The binder covers a surface of strands and neighboring loops on a GyrI-like domain-containing protein from Methanobrevibacter, where charged side chains lie beside hydrophobic ones. It is an 81-residue minibinder that faces this surface mainly with its second and third helices and the loops leading into them.

Target sequence: MDMEIKEKIIPENLVALLEYSGDGLNNTLFELFEWAKESKVKIQGAPFSVFKNFNSEKEVHYCGVSIRGDDLKVPDCISIKSFSKHLVLSSIHVGSHDSAYKTYDEIVEYAGENNYTVLDTSYLVFFNNPLYTDKDHLISDVQVNVLKD

Starting binder: FKIELTKENLEKLIDVIDDEVEKHPEYMGLLLKARQHLENFISGNAGSPEAMYEDVLKVLEIIIKEDPEKYKDVKEAVEAI

Predicted structure:
């Protein structure tokens, strides 16, 4: 499988975010999905994680879903945000979240060779659902936020 | 696509995807990414639609290679979009 690095423009989108740390991703995804179901909120995109400094195990992370809705009533722990249009370098990663750092490092190397400035925000967009998929069979889009020099 | 690309038909495809997501939660990310592409197309809020579509096709290729019989219906649903 050819895992080429691509430049993408991600359009603005409304998201619901829930904080997690450590190995809490699956529990946090479950809480977001249950909230959307109970609140009758439409999930409109793949679930994802957002990272400040991708390789830091000690940073607080966010689990998110793209949503549709106006005037949503949310628990205090869930944040509704509008992500503005942004530029990423991305590559598809097959395997566990723990091995995604290799794909991230490849993207950062590519960015340095191709006149991009790497920003500290990154995303892991889940094509198959981590709640139902063995870690070794996860398929994710690793997205690194960049500016074009 | 074999379907006329009107707003009404794209909204019907979104409804089909919503039903398939409930039936196949293990493929949720792939189906919802296709759904998001359709919504962005309808609303005129498309960023890089070709790159996003290529990602969906590449993921579908990986999944089908691993188990062609299991994922046949998912492939058909995505390709109907």
């Amino acid at each position: 499988m050819d895992m080429e690095i691509k430049e993408k423009i991600i359009p603005e989108n409304l998201v619901a975010l829930l904080e997690y740390s450590g190995d809490g991703l699956n529990n946090t995804l479950f809480e977001l999905f249950e909230w959307a179901k109970e609140s009758k909120v439409k999930i409109q995109g793949a679930p994802f994680s957002v990272f400040k400094n991708f390789n830091s195990e000690k940073e607080v992370h966010y689990c998110g879903v793209s949503i549709r809705g106006d005037d949503l009533k949310v628990p205090d722990c869930i944040s509704i945000k509008s992500f503005s249009k942004h530029l990423v370098l991305s590559s598809i990663h097959v395997g566990s979240h723990d091995s995604a750092y290799k794909t991230y490092d490849e993207i950062v190397e590519y960015a340095g060779e191709n006149n991009y400035t790497v920003l500290d925000t990154s995303y892991l967009v889940f094509f198959n659902n981590p709640l139902y998929t063995d870690k070794d069979h996860l398929i994710s889009d690793v997205q690194v936020n960049v500016l074009k020099d | 696509f074999k379907i006329e690309l009107t707003k009404e038909n794209l909204e019907k495809l979104i409804d089909v995807i919503d039903d398939e997501v409930e039936k196949h939660p293990e493929y949720m990310g792939l189906l919802l990414k296709a759904r998001q592409h359709l919504e962005n197309f309808i609303s005129g809020n498309a960023g890089s639609p070709e790159a996003m579509y290529e990602d969906v096709l590449k993921v579908l290729e990986i999944i089908i290679k691993e188990d062609p019989e299991k994922y046949k219906d998912v492939k058909e649903a995505v390709e109907a979009i």

All structures and binding effects described here come from computation, not measurement. Each candidate carries replacements in the binder and is compared with the incumbent, the best design so far.

## Candidate 1: Ala51Gln and Met52Val

In helix 3, Ala51 rests against the target's Lys8, while Met52 grazes its Ile9 and Ile10. The prediction for this pair is that binding is down. No reliable pose emerges. Glutamine may crowd a tight spot, or β-branched valine may suit the helix poorly.

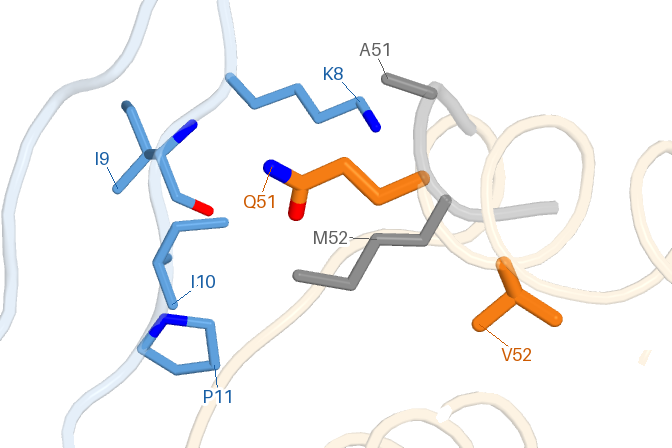
Ala51Gln and Met52Val overlaid on the earlier pose near Lys8, Ile9 and Ile10, with old side chains gray, new ones orange and target residues blue. Dashes in these pictures mark polar contacts in a single prediction; the text goes by what most predictions agree on, which may be fewer bonds.

## Candidate 2: Asp55Phe

Asp55, in helix 3, forms salt bridges with the target's Lys6 and Lys8, touches Ile92 and lies near the like-charged Asp141. The variant's predicted grip is looser than before, and its placement is uncertain. Losing the salt bridges probably outweighs any relief from repulsion.

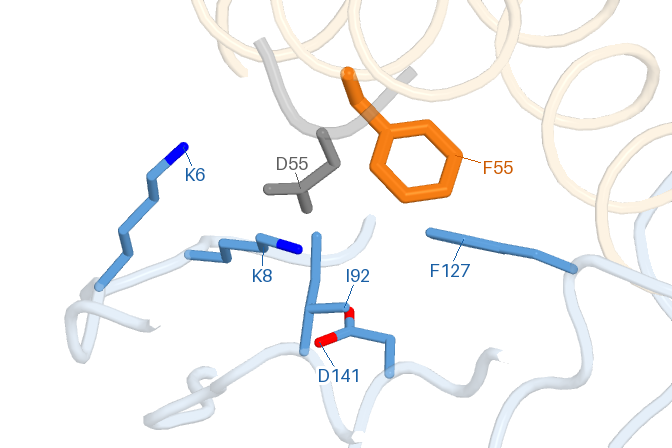
Asp55Phe overlaid on the earlier pose, among target residues Lys6, Lys8, Ile92 and Asp141.

## Candidate 3: Pro25Ala

Pro25, in the loop before helix 2, lies against the target's Tyr132. Once alanine is introduced, the modelled interaction weakens, with no dependable pose. Proline stiffens loops and stacks well on aromatic rings, and either property may be missed.

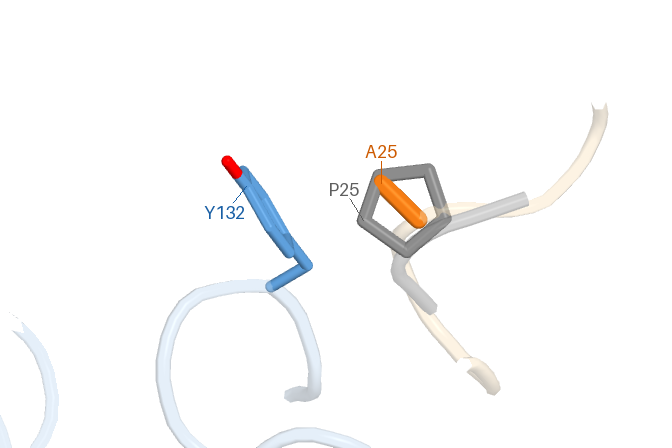
Pro25Ala beside the target's Tyr132.

## Candidate 4: Pro25Ser and Glu26His

Both original loop residues contact the target's Tyr132. With serine and histidine in place, predicted binding falls and the docking is unresolved. This fits a preference for proline, although histidine could also contribute. The starting design remains the incumbent.

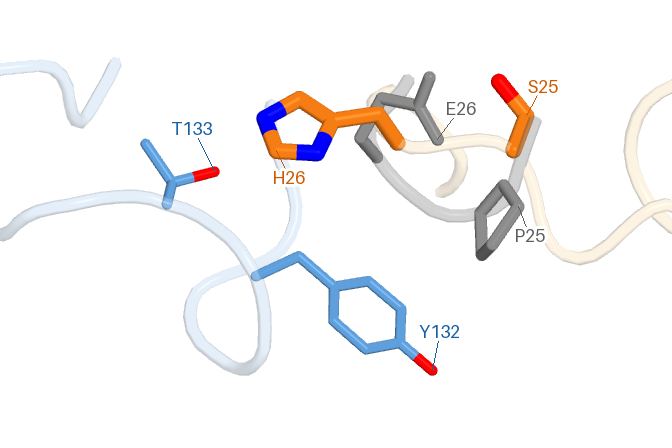
Pro25Ser and Glu26His near the target's Tyr132 and Thr133.

## Candidate 5: Glu39Gln

Glu39, in helix 2, makes a salt bridge with the target's Arg68. The variant is predicted to perform about on par with the incumbent and is not adopted. Neutral Gln39 keeps no steady contact, suggesting that the bridge is worth little, as is common for ion pairs exposed to water.

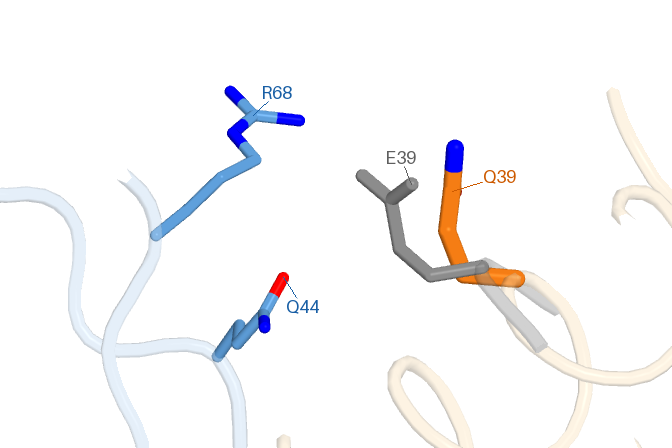
Glu39Gln with the target's Gln44 and Arg68.

## Candidate 6: Lys7Glu and Glu39Asp

The binder's Lys7, in helix 1, has no regular partner on the target, while Glu39 pairs with Arg68. Swap in both replacements and the design is predicted to be a far stronger binder. It becomes the incumbent.

Glu7 makes no steady contact either, and Asp39 keeps the bridge. Elsewhere, the binder's Tyr27 now meets the target's Asn128, and its Gln36 packs against Gln44 and hydrogen-bonds to that residue's backbone. Its Arg35 no longer sits near the like-charged Arg68, and Met28 leaves the target's Phe33. A better seating of helix 2 may explain the gain, but neither replacement can be credited alone.

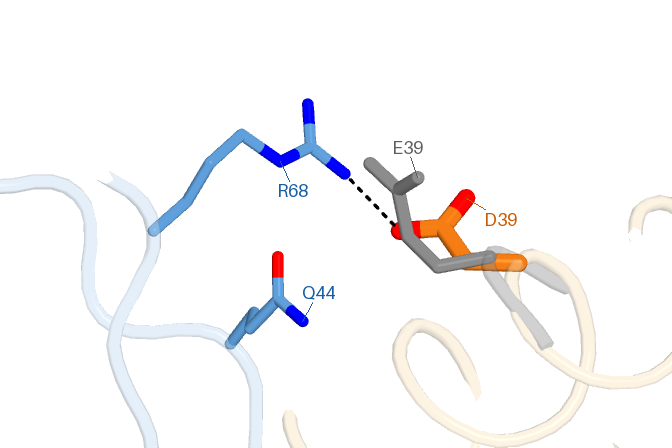
Glu39Asp with the target's Gln44 and Arg68.

## Candidate 7: Asn40Ile and Gly47Met

Asn40, in helix 2, brushes the target's Pro11, and Gly47, in the following loop, skims Ile9 and Pro11. Here the computed call is that binding is sharply down. The model finds no convincing arrangement. The loop may need glycine's small size or flexibility, though isoleucine could share the blame.

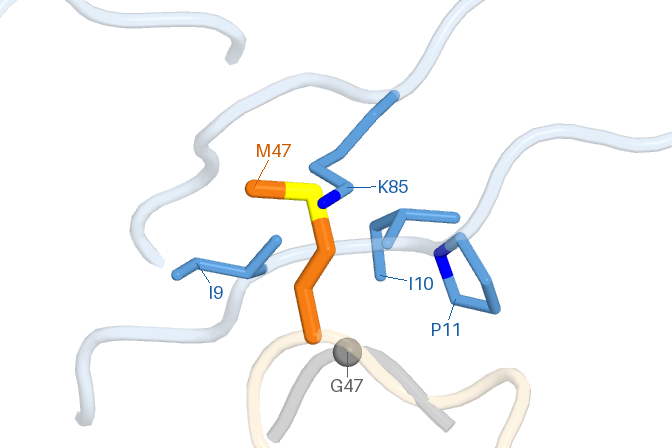
Gly47Met overlaid on the earlier pose, near the target's Ile9, Ile10 and Pro11.

## Candidate 8: Gln36Arg and Asp39Tyr

Gln36, in helix 2, nestles against the target's Gln44 and Gly45, hydrogen-bonding to the Gln44 backbone and to Ser66. Asp39 pairs with Arg68. The variant's expected grip is much looser, and its pose is unreliable. Both new side chains are bulky, and trading an acid for a base near Arg68 may add repulsion.

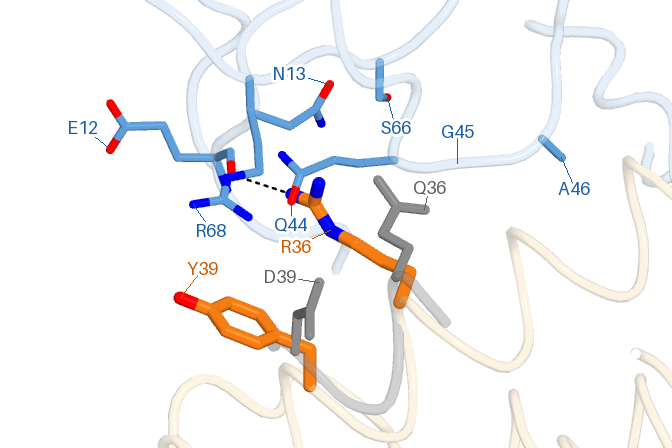
Gln36Arg and Asp39Tyr near the target's Gln44, Gly45, Ser66 and Arg68.

## Candidate 9: Ser48Glu

Ser48, in the loop before helix 3, touches the target's Lys8 and hydrogen-bonds to the Ile9 backbone through both main chain and side chain. Once glutamate is introduced, the predicted interaction weakens greatly.

Glu48 has no lasting contact, and the binder loses its backbone bonds to the target's Lys6 and Gln44. It regains contacts with Lys42 and Tyr132 seen in the starting design. Glutamate probably cannot mimic serine's short hydroxyl, so the binder shifts.

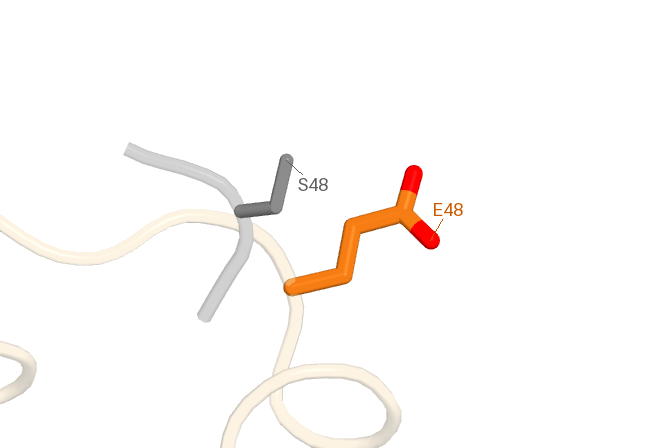
Ser48Glu with the old binder overlaid on the new pose and no target residue close enough to draw.

## Candidate 10: Gln36Ala and Ser48Gly

Gln36 hydrogen-bonds to the target's Gln44 and Ser66, and Ser48 to its Ile9. With both side chains trimmed, computed binding falls steeply and no trustworthy pose remains. Losing polar anchors is a plausible cause, though their separate shares are unknown.

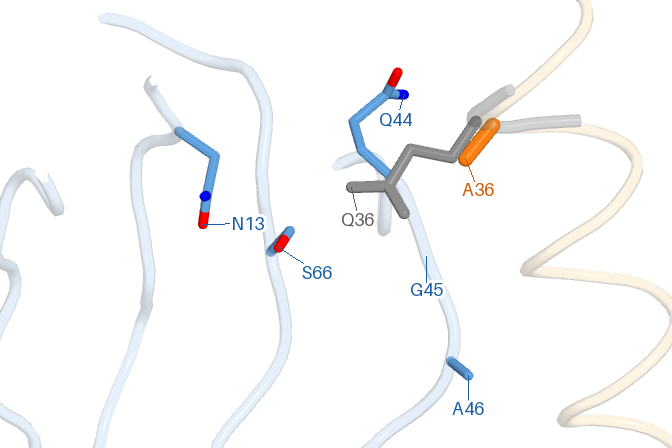
Gln36Ala near the target's Gln44, Gly45 and Ser66.

## Candidate 11: Leu30Lys and Leu32Ile

In helix 2, Leu30 shares a backbone hydrogen bond with the target's Phe127, and Leu32 lies on its Gly45. The variant is predicted to perform far worse than the incumbent and cannot be placed with confidence. Lysine may bring charge into a hydrophobic patch, or isoleucine's branch may spoil the fit.

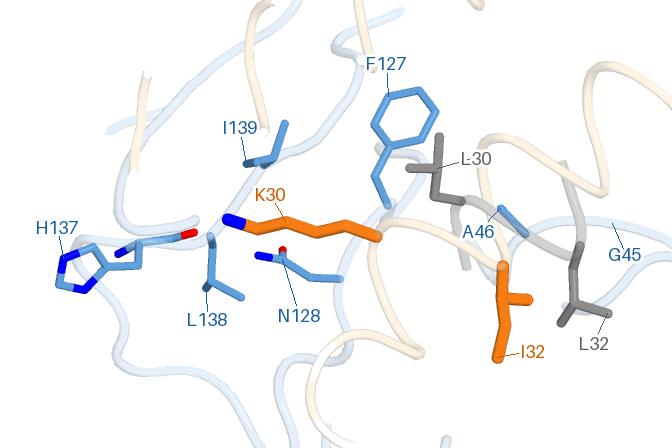
Leu30Lys and Leu32Ile overlaid on the earlier pose, near the target's Gly45, Phe127 and Ile139.

## Candidate 12: Asn40Arg

Asn40 makes only glancing contact with the target's Pro11. Swap in arginine and the design is predicted to be a stronger binder. It becomes the incumbent, retaining Glu7 and Asp39.

Arg40 packs against Pro11 and hydrogen-bonds to the target's Asn13. Its long stem and polar tip appear to bridge a gap that asparagine cannot. The gain comes despite the binder's Gln36 losing its bond to Ser66 and Ala51 its packing against Lys6.

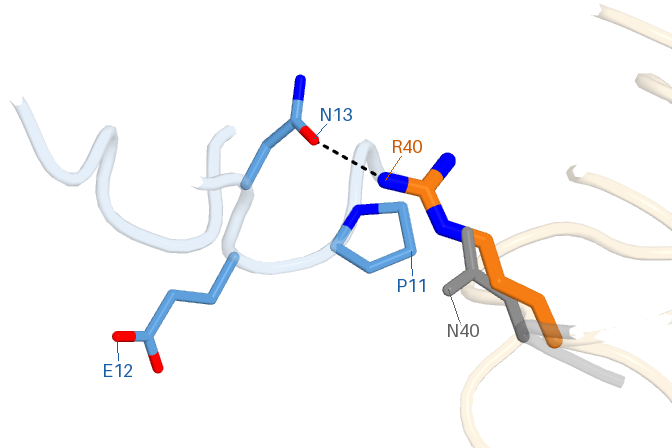
Asn40Arg with the target's Pro11, Glu12 and Asn13.

## Candidate 13: Gln36Glu and Ala46Ser

Gln36 now rests on the target's Gly45, while the binder's Ala46, in the loop after helix 2, lightly touches Ile9 and Pro11. The prediction is that binding is far down. Glu36 contacts Gln44 and Gly45, Ser46 grazes Pro11, and Arg40 gains a bond to the target's Glu12 backbone. These contacts do not explain the loss.

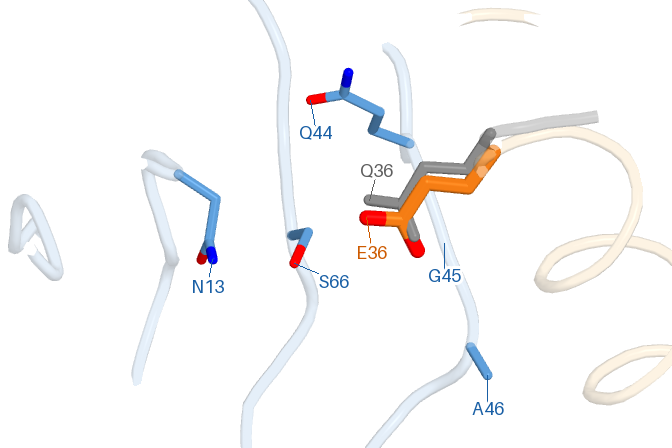
Gln36Glu near the target's Gln44, Gly45 and Ser66.

## Candidate 14: Ala46Ser

This candidate changes only the binder's Ala46, at the fringe of the target's Ile9 and Pro11. Its modelled grip is much looser than the incumbent's. Ser46 still grazes Pro11, but the binder's Ile62 loses Val94, and its Lys58 approaches the like-charged Lys6. The hydroxyl may disturb the loop and shift helix 3. This replacement alone could account for the previous candidate's decline.

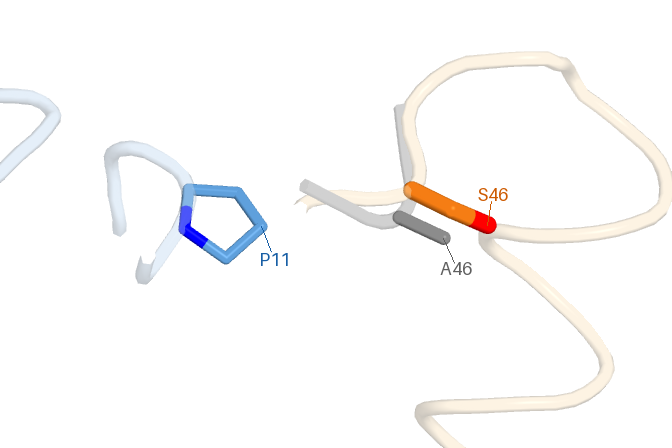
Ala46Ser beside the target's Pro11.

## Candidate 15: Phe1Met and Ala46Ser

Phe1, at the binder's N-terminus, has no regular target contact, and Ala46 skirts the target's Ile9 and Pro11. Once both are replaced, the computed interaction weakens greatly. Neither new residue engages the target steadily, and methionine appears not to offset the cost of Ser46.

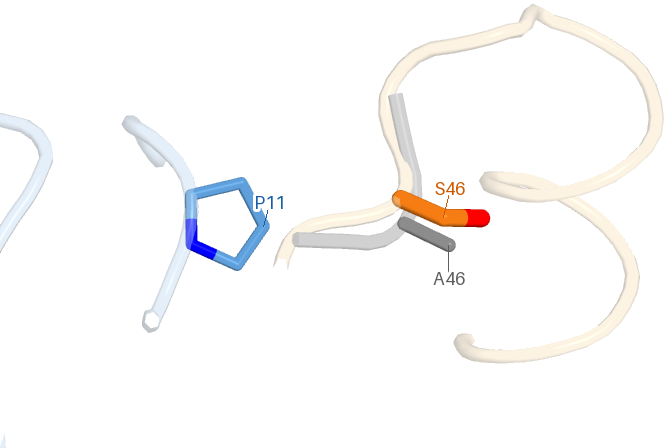
Ala46Ser near the target's Pro11.

## Candidate 16: Gln36Glu and Tyr53Leu

Gln36 sits on the target's Gly45, whereas Tyr53, in helix 3, has no steady partner there. With this pair in place, predicted binding falls sharply.

Glu36 touches Gln44 and Gly45, and Leu53 stays out of the interface. The binder gains contacts with the target's Ile43 and Glu12, but Ile62 again loses Val94. Charge near the target's backbone carbonyls may be costly, or Tyr53 may support the binder's fold.

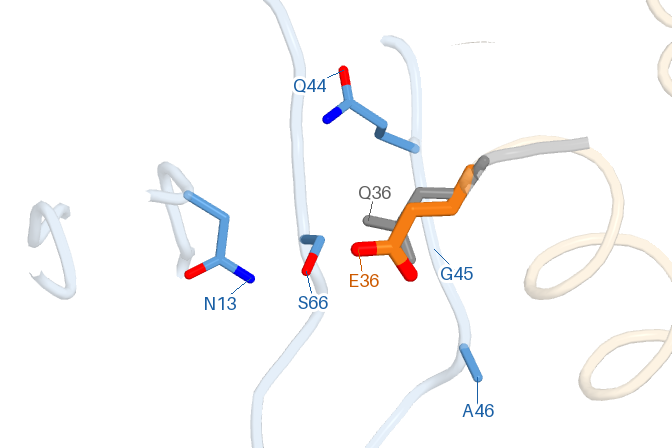
Gln36Glu with the target's Gln44, Gly45 and Ser66.

## Candidate 17: Met28Gln and Met52Asn

Met28, in helix 2, has no persistent contact in the incumbent, while Met52 packs against the target's Ile10. The variant is predicted to perform worse. Gln28 just reaches Phe127, Asn52 only brushes Lys8, and the main-chain bond between the binder's Ser48 and the target's Ile9 disappears. Short, polar asparagine probably covers Ile10 poorly, though its effect is not isolated.

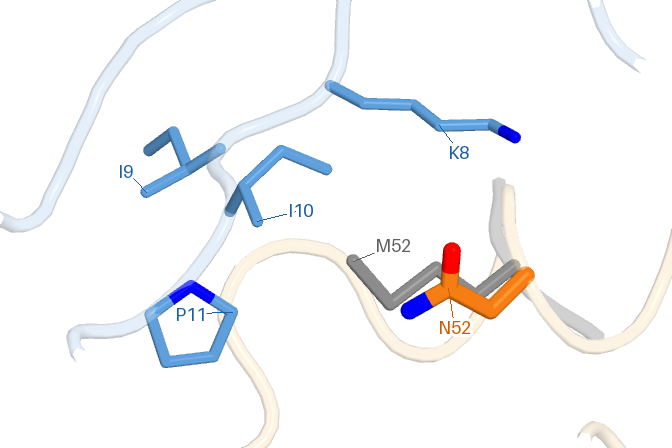
Met52Asn near the target's Lys8, Ile9 and Ile10.

## Candidate 18: Leu30Met and Lys58Leu

Leu30 packs against the target's Phe127 and bonds to its backbone, and Lys58, in helix 3, leans on Ile92. Swap in both replacements and the design is expected to be a far weaker binder.

Met30 touches Phe127 and Asn128 but lacks the backbone bond, while Leu58 meets the target's Met1 and Phe127. The binder's Glu26, Tyr27 and Gln36 lose their holds on Asn129, Asn128 and Gly45, respectively. New packing, some of it elsewhere, seems not to repay the lost backbone pairing.

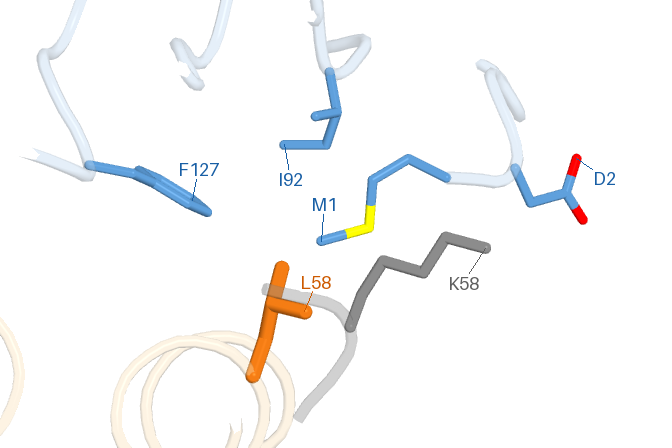
Lys58Leu among the target's Met1, Ile92 and Phe127.

## What this target wants

The best design overall is candidate 12, which carries Lys7Glu, Glu39Asp and Asn40Arg. It has a confidently modelled interface and is predicted to bind far better than the starting design.

Final binder: FKIELTEENLEKLIDVIDDEVEKHPEYMGLLLKARQHLDRFISGNAGSPEAMYEDVLKVLEIIIKEDPEKYKDVKEAVEAI

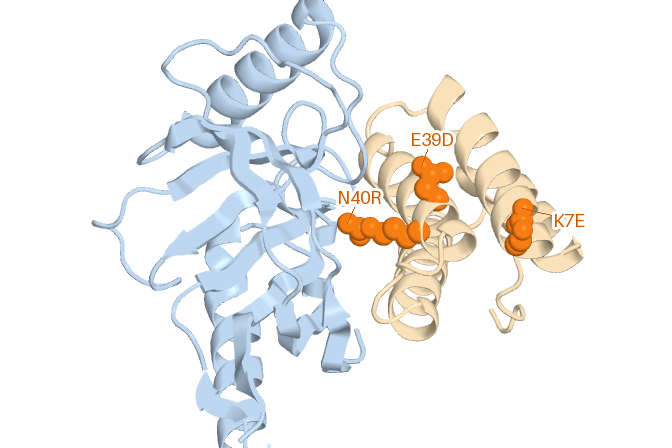
The final complex, with the target pale blue, the binder pale orange and side chains that differ from the start as orange spheres.

The predictions favor a binder that pairs with the target's exposed backbone: Glu26 with Asn129, Leu30 with Phe127, Ser48 with Ile9 and Ala51 with Lys6. Hydrophobic side chains fill in between, with the binder's Met52 on Ile10 and its untested Val59 and Ile62 on Ile139.

They also favor a small hydroxyl at binder position 48, an acid at 55 facing the target's Lys6 and Lys8, and a long arginine at 40 reaching Pro11 and Asn13. Alanine is preferred to serine at 46, and proline to alanine at 25. Glutamine at 36 is worth keeping, although it is only ever replaced alongside another residue. Glu7 and Asp39 are supported as a pair, with no steady contact for either in the final model.

What the predictions discourage is added bulk or polarity in the binder's loop from 46 to 48, an aromatic ring in place of Asp55, and extra hydrophobic contact gained at the expense of backbone hydrogen bonds.